# Fitting a Nanobody to an Acinetobacter DUF4265 Protein

The site on this target, a DUF4265 domain-containing protein from Acinetobacter, mixes two kinds of chemistry. Its strands and loops present phenylalanine, methionine and leucine among aspartate and glutamate, so a binder must cover oily surface without stranding charged groups away from water.

Target sequence: MNTSHSVVIKNDVDQEDMKLLTSFIFDTPESDILIFNIYDDVNLDENLLFCMVSLLKGDVFCELFFTNTPNTSPDIFLSKLKKWTLDNEIIFYVSDFNSECDDGCFHRIENGNVTREYLSMDGDDNCFFN

Starting nanobody: EVKLVESGGGLVQPGGSLRLSCAASGFRVGNLLMGWYRQTPGKQRDLVADISGLGRTNYGDSVKGRFTISRDNTKNTVYLQMNSLKPEDTAVYYCAANNPGYLARYYWGQGTQVTVSS

The two are predicted to dock like this:
Amino acid sequence: MNTSHSVVIKNDVDQEDMKLLTSFIFDTPESDILIFNIYDDVNLDENLLFCMVSLLKGDVFCELFFTNTPNTSPDIFLSKLKKWTLDNEIIFYVSDFNSECDDGCFHRIENGNVTREYLSMDGDDNCFFN
Amino acid sequence: EVKLVESGGGLVQPGGSLRLSCAASGFRVGNLLMGWYRQTPGKQRDLVADISGLGRTNYGDSVKGRFTISRDNTKNTVYLQMNSLKPEDTAVYYCAANNPGYLARYYWGQGTQVTVSS
């Protein structure tokens, strides 16, 4: 069974940071995690958790799109991100899963706190706070 | 630069076969959800078939059993084998790549015409 999640990261992170974060979110050993982007010549293996990286410009750094993950509810996903920000200086954005605000509305997660912020994107992967 | 180029369309009699090709550049076809869509005048684009990076396929109800989507990673190309063609299959066929997530983007080719007529 295949599930998916996504998170936007404001801060510069390297691939090891991405692996550690992914391992924490999904309780999955780093050796079972594949980090890749759309340009990479990789072999997708059904036994691995996939983390596809899309680099962004402007006010945020990247989006991580997770697939082939363990079953993880949106609430657990959010909780893991909040916990991560207690020990790490990083800002996450995730979509409002309940659709309680207008298009482009994200939960901003920093230091265990969740607030709201609007992001928009142009055709060149430029993301801006509104 | 993501680019998709369709080929293989044409005129065919009912019951005939065609094979469409979608050559991709600027990304690896095995890394994104790749699909074929079709559109007739005045209607929205409908999913015909898609194929995931793991090779899982999905088909529109009207084409199941007749059409087969496939992928060749070494040629960076996606195919649609269309058998037992019917006049209702007449449409412009588009190749698409889906870069998913909150900031999801679809990339589209220019389309190739398939006409099924006696």
């Amino acid at each position: 069974m295949n599930t998916s999640h996504s998170v936007v990261i404001k801060n510069d992170v390297d691939q090891e940071d991405m692996k550690l974060l992914t391992s924490f979110i999904f309780d999955t050993p780093e050796s079972d995690i594949l980090i890749f982007n759309i340009y990479d010549d990789v072999n997708l293996d059904e036994n691995l958790l996939f983390c596809m990286v899309s680099l962004l410009k402007g006010d945020v750094f990247c989006e991580l799109f997770f697939t082939n993950t363990p079953n993880t509810s949106p609430d657990i996903f959010l909780s893991k991100l909040k916990k991560w920000t207690l020990d790490n200086e990083i800002i996450f954005y995730v979509s409002d899963f309940n659709s309680e605000c207008d298009d482009g509305c994200f939960h901003r997660i920093e230091n265990g706190n969740v607030t709201r912020e609007y992001l928009s994107m142009d055709g060149d992967d430029n993301c801006f706070f509104n | 630069e993501v680019k998709l180029v369709e080929s293989g369309g044409g005129l065919v009699q009912p019951g005939g076969s065609l094979r469409l090709s979608c050559a991709a550049s600027g990304f690896r076809v095995g890394n994104l959800l790749m699909g074929w869509y079709r559109q007739t005048p005045g209607k929205q684009r409908d999913l015909v078939a898609d194929i995931s990076g793991l090779g899982r396929t999905n088909y529109g109800d009207s084409v199941k059993g007749r059409f087969t989507i496939s992928r060749d990673n070494t040629k960076n190309t996606v195919y649609l084998q269309m058998n037992s063609l019917k006049p209702e299959d007449t449409a412009v066929y588009y190749c698409a790549a889906n870069n998913p997530g909150y900031l999801a983007r679809y990339y589209w080719g220019q389309g190739t015409q398939v006409t099924v007529s006696s």

All structures and binding outcomes here are predicted, not measured. Each chain is numbered sequentially, without an antibody numbering scheme. Each round alters the current lead, initially the starting nanobody, in its binding loops (CDR1, CDR2 and CDR3).

## Round 1: Arg105Pro

Once Arg105Pro is made, the binder is predicted to grip far more loosely than the current lead. In CDR3, Arg105 lies against target Met121 and forms a salt bridge with target Asp125. The variant has no reliable pose. Proline both removes the charge and restricts the backbone, so the salt bridge need not be the cause.

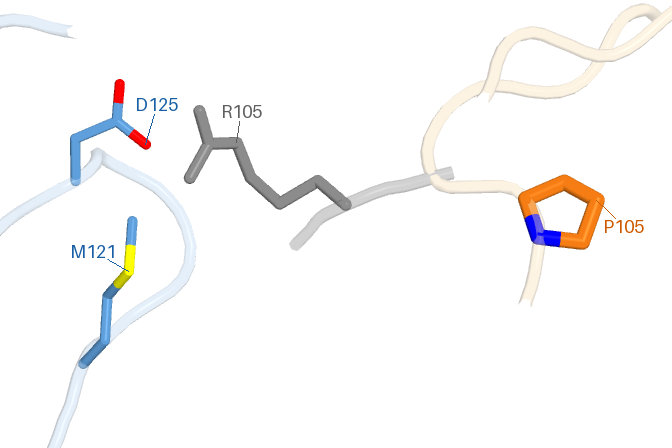
Arg105Pro is overlaid on the earlier pose, with the old side chain gray, the new one orange, and target Met121 and Asp125 blue. Here and below, any dashes link polar atoms that lie close in one sampled model; the text counts only contacts that most of the models share.

## Round 2: Phe27Tyr/Pro100Thr

If Phe27Tyr/Pro100Thr is introduced, the computed verdict is severe impairment. Phe27 in CDR1 rests on target Ile38, and Pro100 in CDR3 covers target Met52 and Phe65. Both changes bring hydroxyls to nonpolar contacts, and either may explain why the variant cannot be placed with confidence.

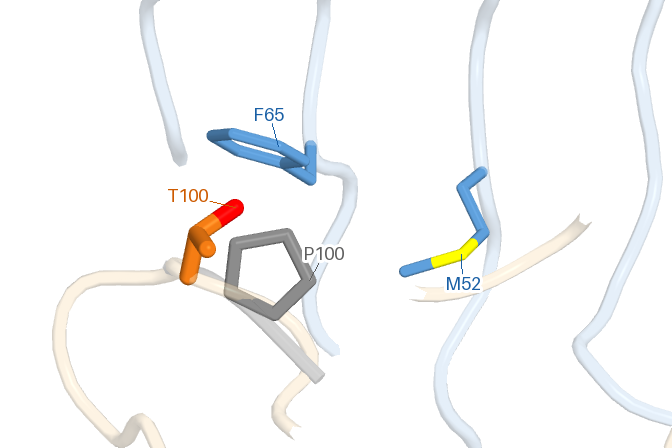
Pro100Thr is shown beside target Met52 and Phe65.

## Round 3: Gly26Leu

The CDR1 change Gly26Leu greatly weakens predicted binding. Gly26 only grazes target Ile38 and Tyr39, so lost contacts hardly explain the variant's uncertain placement. The loop may need glycine's small size or backbone freedom.

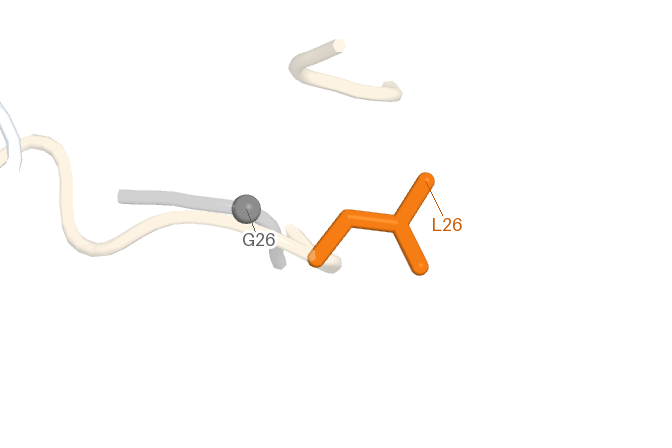
Gly26Leu is shown with no target residue close enough to draw.

## Round 4: Gly101Asn

In the Gly101Asn variant, modelled recognition is far poorer than in the current lead. Gly101 in CDR3 brushes target Ser6, Glu63 and Phe65. No dependable pose emerges with asparagine, suggesting little room for a side chain.

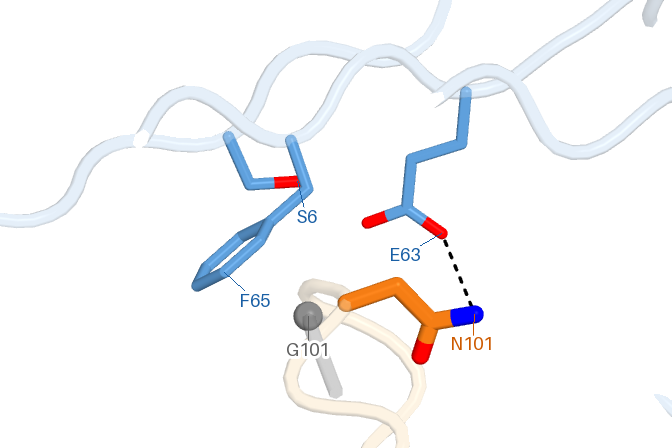
Gly101Asn is shown with target Ser6, Glu63 and Phe65.

## Round 5: Ala104Pro

Once Ala104Pro is made, the binder is expected to hold the target much more loosely. Ala104 in CDR3 has no steady target contact, so contacts do not explain why the pose becomes uncertain. An altered loop shape is one possibility.

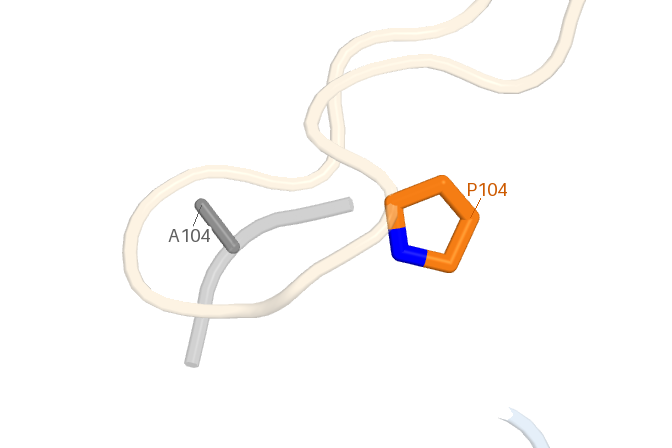
Ala104Pro is overlaid on the earlier pose, with no target residue near enough to draw.

## Round 6: Gly101Met/Tyr102Gln/Arg105Lys

If Gly101Met/Tyr102Gln/Arg105Lys is introduced, the prediction is a large impairment. Tyr102 in CDR3 lies against target Ser6, Val94, Ser95 and Phe106 and hydrogen-bonds to both serines' backbones, while its own backbone bonds to target Glu63. Glutamine gives up the ring, methionine adds bulk, and lysine keeps the charge. No trustworthy pose results, and the three effects cannot be separated.

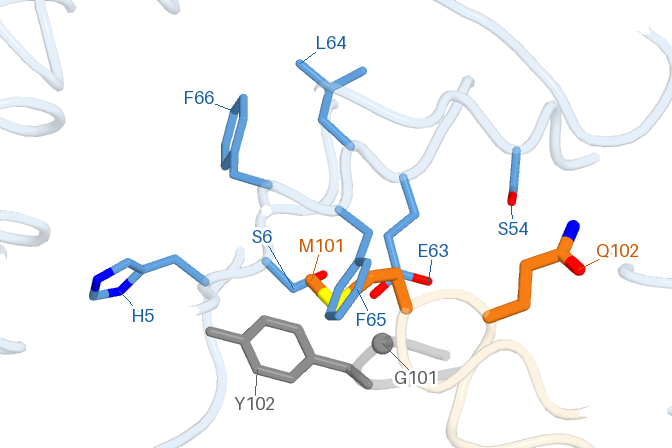
Tyr102Gln and Gly101Met are overlaid on the earlier pose near target Ser6, Ser54, Glu63 and Phe65.

## Round 7: Arg28Leu/Leu103Thr

Spanning CDR1 and CDR3, Arg28Leu/Leu103Thr sharply weakens computed binding. Arg28 pairs backbone to backbone with target Ile38, which leucine could in principle also do. Leu103 contacts target Leu56 and Met121, and its backbone bonds to target Glu63. The smaller, polar threonine may cover this patch poorly, but the variant's position is unresolved and neither change is isolated.

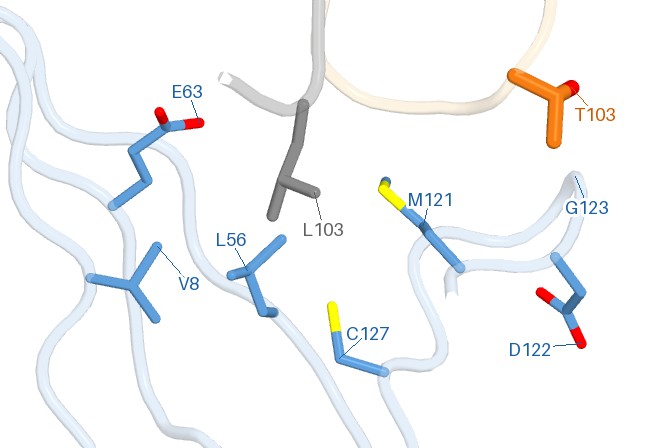
Leu103Thr is overlaid on the earlier pose near target Val8, Leu56, Glu63 and Met121.

## Round 8: Tyr102Pro

In the Tyr102Pro variant, predicted recognition is poorer than in the current lead. Proline still touches target Ser6 and Phe106 but loses tyrosine's hydrogen bonds, having neither a hydroxyl nor a backbone NH. Binder Leu103 gains target Val8 and Phe106, and binder Arg105 gains a salt bridge to target Glu63, while binder Pro100 leaves target Met52. The gains apparently do not repay the losses.

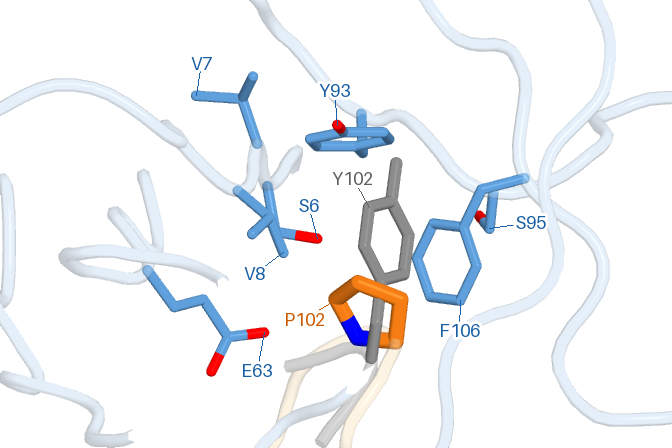
Tyr102Pro is shown with target Ser6, Glu63, Ser95 and Phe106.

## Round 9: Asn31Gly/Leu32Asp

Once Asn31Gly/Leu32Asp is made, the modelled grip is far looser. In CDR1, Asn31 rests on target Phe36 and hydrogen-bonds to the target backbone at Asn37, Ile38 and Asp40. Binder Leu32 covers target Ile38 and Met52. Glycine deletes the bonding amide, and aspartate brings negative charge to an oily patch. Either could explain the lack of a settled pose.

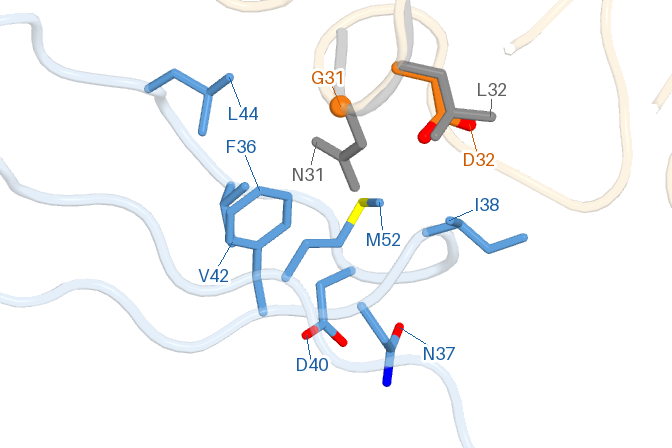
Asn31Gly/Leu32Asp is overlaid on the earlier pose near target Phe36, Asn37, Ile38, Asp40 and Met52.

## Round 10: Leu54Arg/Asn99Arg/Tyr102Leu

If Leu54Arg/Asn99Arg/Tyr102Leu is introduced, the computed verdict is impairment. Leu54 in CDR2 sits against target Leu44, Glu46 and Phe50. Arginine keeps only Phe50 of these and bonds to target Asn68. In CDR3, position 99 trades glancing contact with target Ile38, Met52 and Ser54 for a salt bridge to target Asp125. Binder Leu102 keeps target Phe106 and Glu63 but loses the bonds to the serines. Added positive charge evidently guarantees nothing on this acidic target, though no single change can be blamed.

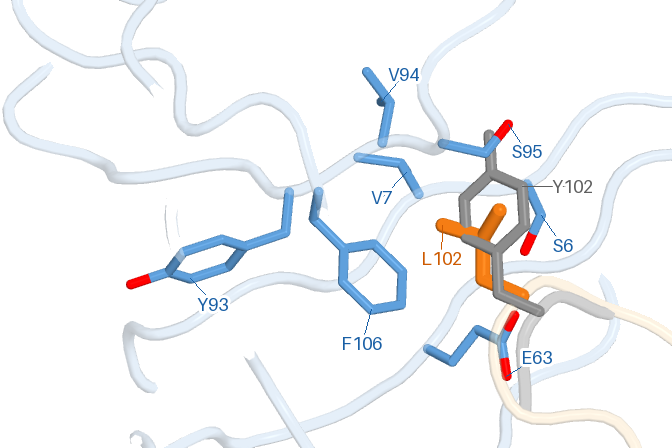
Tyr102Leu is shown with target Ser6, Glu63, Ser95 and Phe106.

## Round 11: Tyr102Pro/Ala104Pro

The double proline change Tyr102Pro/Ala104Pro weakens predicted binding. Pro102 meets target Ser6, Val7, Val8, Glu63 and Phe106 without hydrogen bonds, and binder Pro104 makes no lasting contact. Their neighbours shift much as in round 8. The setback is milder than with Ala104Pro alone, suggesting that its cost depends on the surrounding loop.

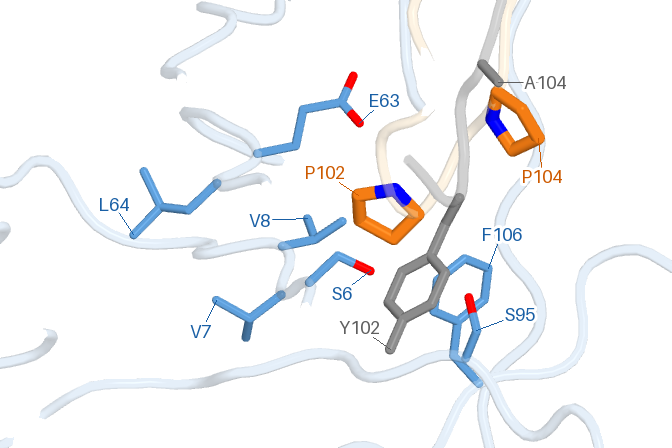
Tyr102Pro/Ala104Pro is shown with target Ser6, Val7, Val8, Glu63 and Phe106.

## Round 12: Phe27Arg

In the Phe27Arg variant, computed recognition is much poorer. The ring that rests on target Ile38 gives way to a flexible, charged chain, and no convincing pose remains. This position probably needs a nonpolar side chain, whether to cover the target or to support CDR1.

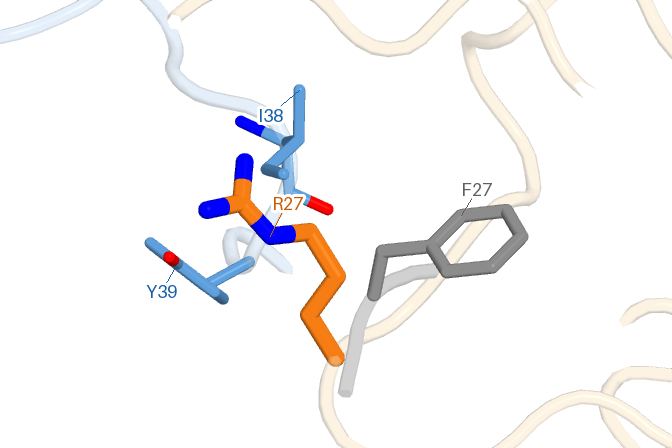
Phe27Arg is overlaid on the earlier pose beside target Ile38 and Tyr39.

## Round 13: Pro100Asp/Gly101Met/Tyr102Leu

Once Pro100Asp/Gly101Met/Tyr102Leu is made, the binder is predicted to grip far more loosely. Aspartate puts charge where proline covers target Met52 and Phe65, methionine may crowd the glycine's niche, and leucine lacks tyrosine's hydroxyl. The binder cannot be placed reliably, and each change's share is unknown.

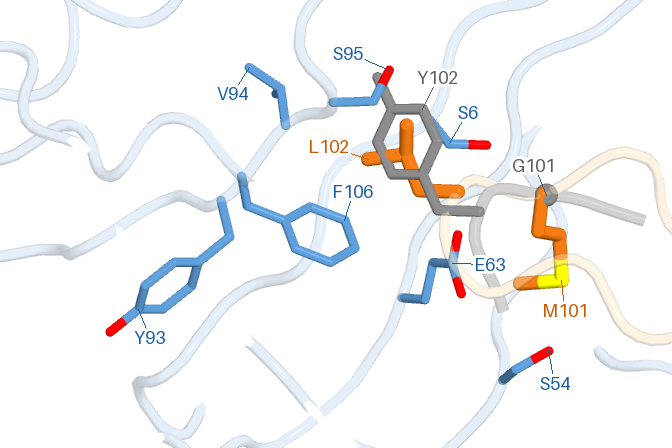
Tyr102Leu and Gly101Met are shown with target Ser6, Ser54, Glu63 and Phe106.

## Round 14: Arg56His/Arg105Asn

If Arg56His/Arg105Asn is introduced, the predicted verdict is essentially no change, and the current lead stays. Position 56 in CDR2 loses faint contact with target Asn2 and Asn68, and position 105 loses target Met121 and Asp125. The salt bridge thus seems dispensable, which points to proline's backbone constraint as the trouble in round 1.

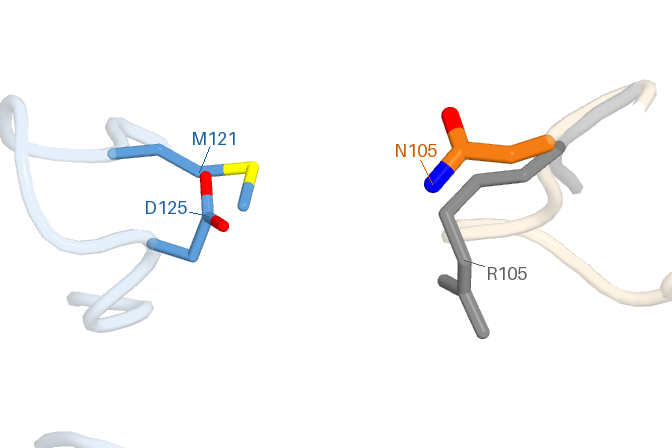
Arg105Asn is shown with target Met121 and Asp125.

## Round 15: Leu32Thr

The CDR1 change Leu32Thr weakens modelled binding. Leucine covers target Ile38 and Met52, whereas the shorter, more polar threonine only skims Ile38. Lost hydrophobic contact is the likely cause, despite new packing between binder Arg105 and target Asp125.

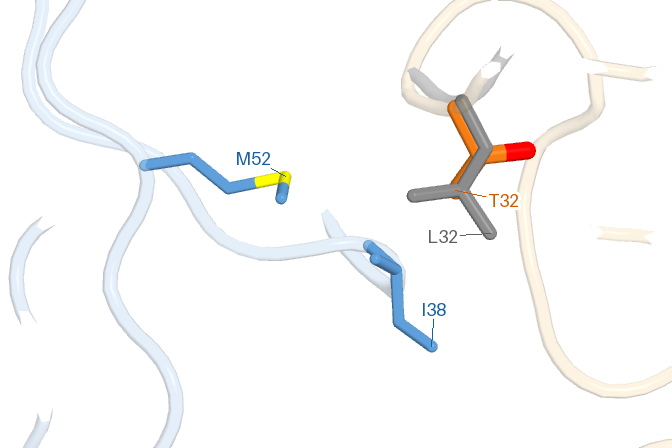
Leu32Thr is shown with target Ile38 and Met52.

## Round 16: Asn99Leu

In the Asn99Leu variant, predicted recognition is improved, and this design becomes the current lead. Both side chains only brush target Ile38, Met52 and Ser54, so contacts do not explain the gain. Leucine may be easier to withdraw from water beside this largely nonpolar patch.

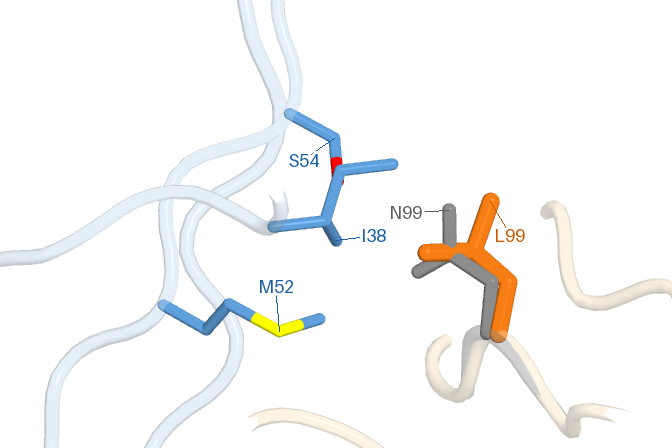
Asn99Leu is shown with target Ile38, Met52 and Ser54.

## Round 17: Leu54Ile/Asn98Tyr/Tyr102Leu

Once Leu54Ile/Asn98Tyr/Tyr102Leu is made, the binder is predicted to grip more tightly than the current lead, and all three changes carry forward. Ile54 keeps target Leu44, Glu46 and Phe50 but drops the lead's contact with target Asp45. Tyr98 in CDR3, like the asparagine before it, has no steady target contact.

Binder Leu102 gives up the bonds to target Ser6 and Ser95, keeps its backbone bond to target Glu63, and nestles against target Leu56, Phe106 and Met121. That oily setting plausibly suits leucine, but Tyr102Leu also appears in two losing rounds and cannot take sole credit.

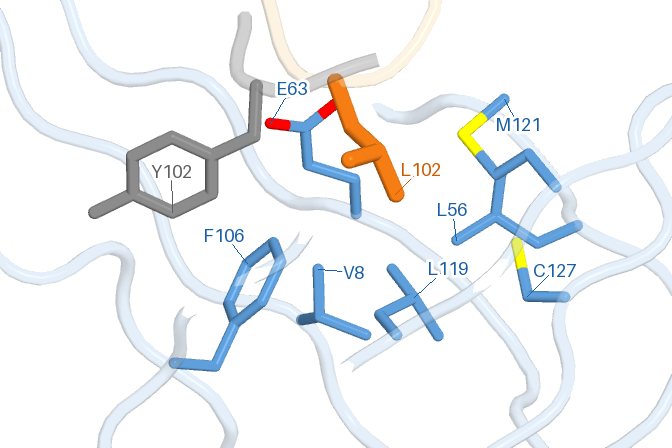
Tyr102Leu is shown with target Leu56, Glu63, Phe106, Leu119 and Met121.

## Round 18: Gly55Asp/Leu99His

If Gly55Asp/Leu99His is introduced, the computed verdict is improvement, and both changes are kept. Where leucine makes only glancing contact, His99 presses against target Ile38 and hydrogen-bonds to target Ser54. Position 55 in CDR2 has no steady contact before or after, and binder Leu102 loses target Met121. A ring that can both pack and bond may explain the gain, although histidine is not tested alone.

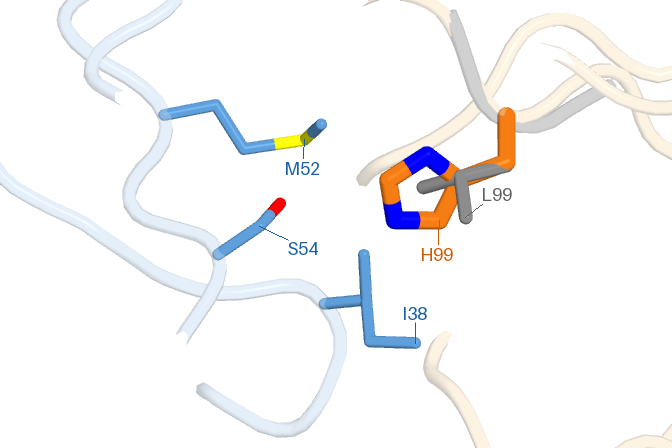
Leu99His is shown with target Ile38, Met52 and Ser54.

## What the target asks of a binder

The best design comes from round 18. It carries Leu54Ile/Gly55Asp/Asn98Tyr/Asn99His/Tyr102Leu and is predicted to bind far better than the starting nanobody, with a confidently modelled interface.

Final sequence: EVKLVESGGGLVQPGGSLRLSCAASGFRVGNLLMGWYRQTPGKQRDLVADISGIDRTNYGDSVKGRFTISRDNTKNTVYLQMNSLKPEDTAVYYCAAYHPGLLARYYWGQGTQVTVSS

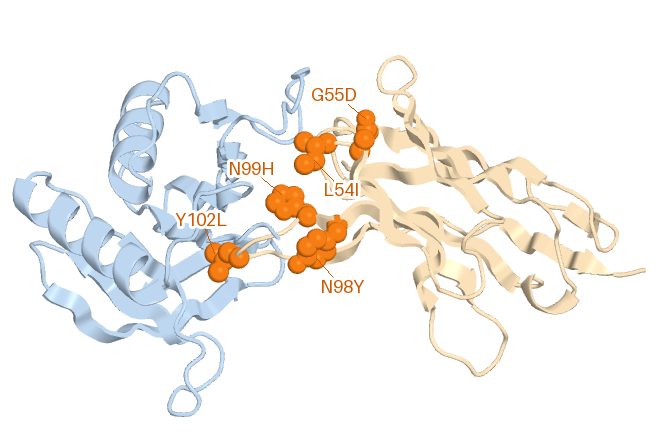
The final complex shows the target in pale blue, the binder in pale orange, and side chains that differ from the start as orange spheres.

The predictions favor hydrophobic coverage secured by well-placed hydrogen bonds. In CDR1, they favor nonpolar Phe27 and Leu32 around target Ile38, with the Arg28 backbone and Asn31 amide bonding to the target's main chain. In CDR2, they favor an aliphatic residue at 54 against target Leu44 and Phe50.

In CDR3, the favored arrangement has histidine at 99 reaching target Ser54, proline at 100 over target Met52 and Phe65, and glycine at 101. Leucines at 102 and 103 together cover target Leu56, Phe106, Leu119 and Met121, with the backbone of 102 bonded to target Glu63. The individual contributions of binder Ile54, Asp55, Tyr98, His99 and Leu102 remain uncertain, and the salt bridge from 105 appears optional.

The predictions disfavor new prolines at binder positions 102, 104 and 105, larger residues in place of Gly26 or Gly101, and charged or small polar replacements at the nonpolar contacts, most clearly at 27 and 32.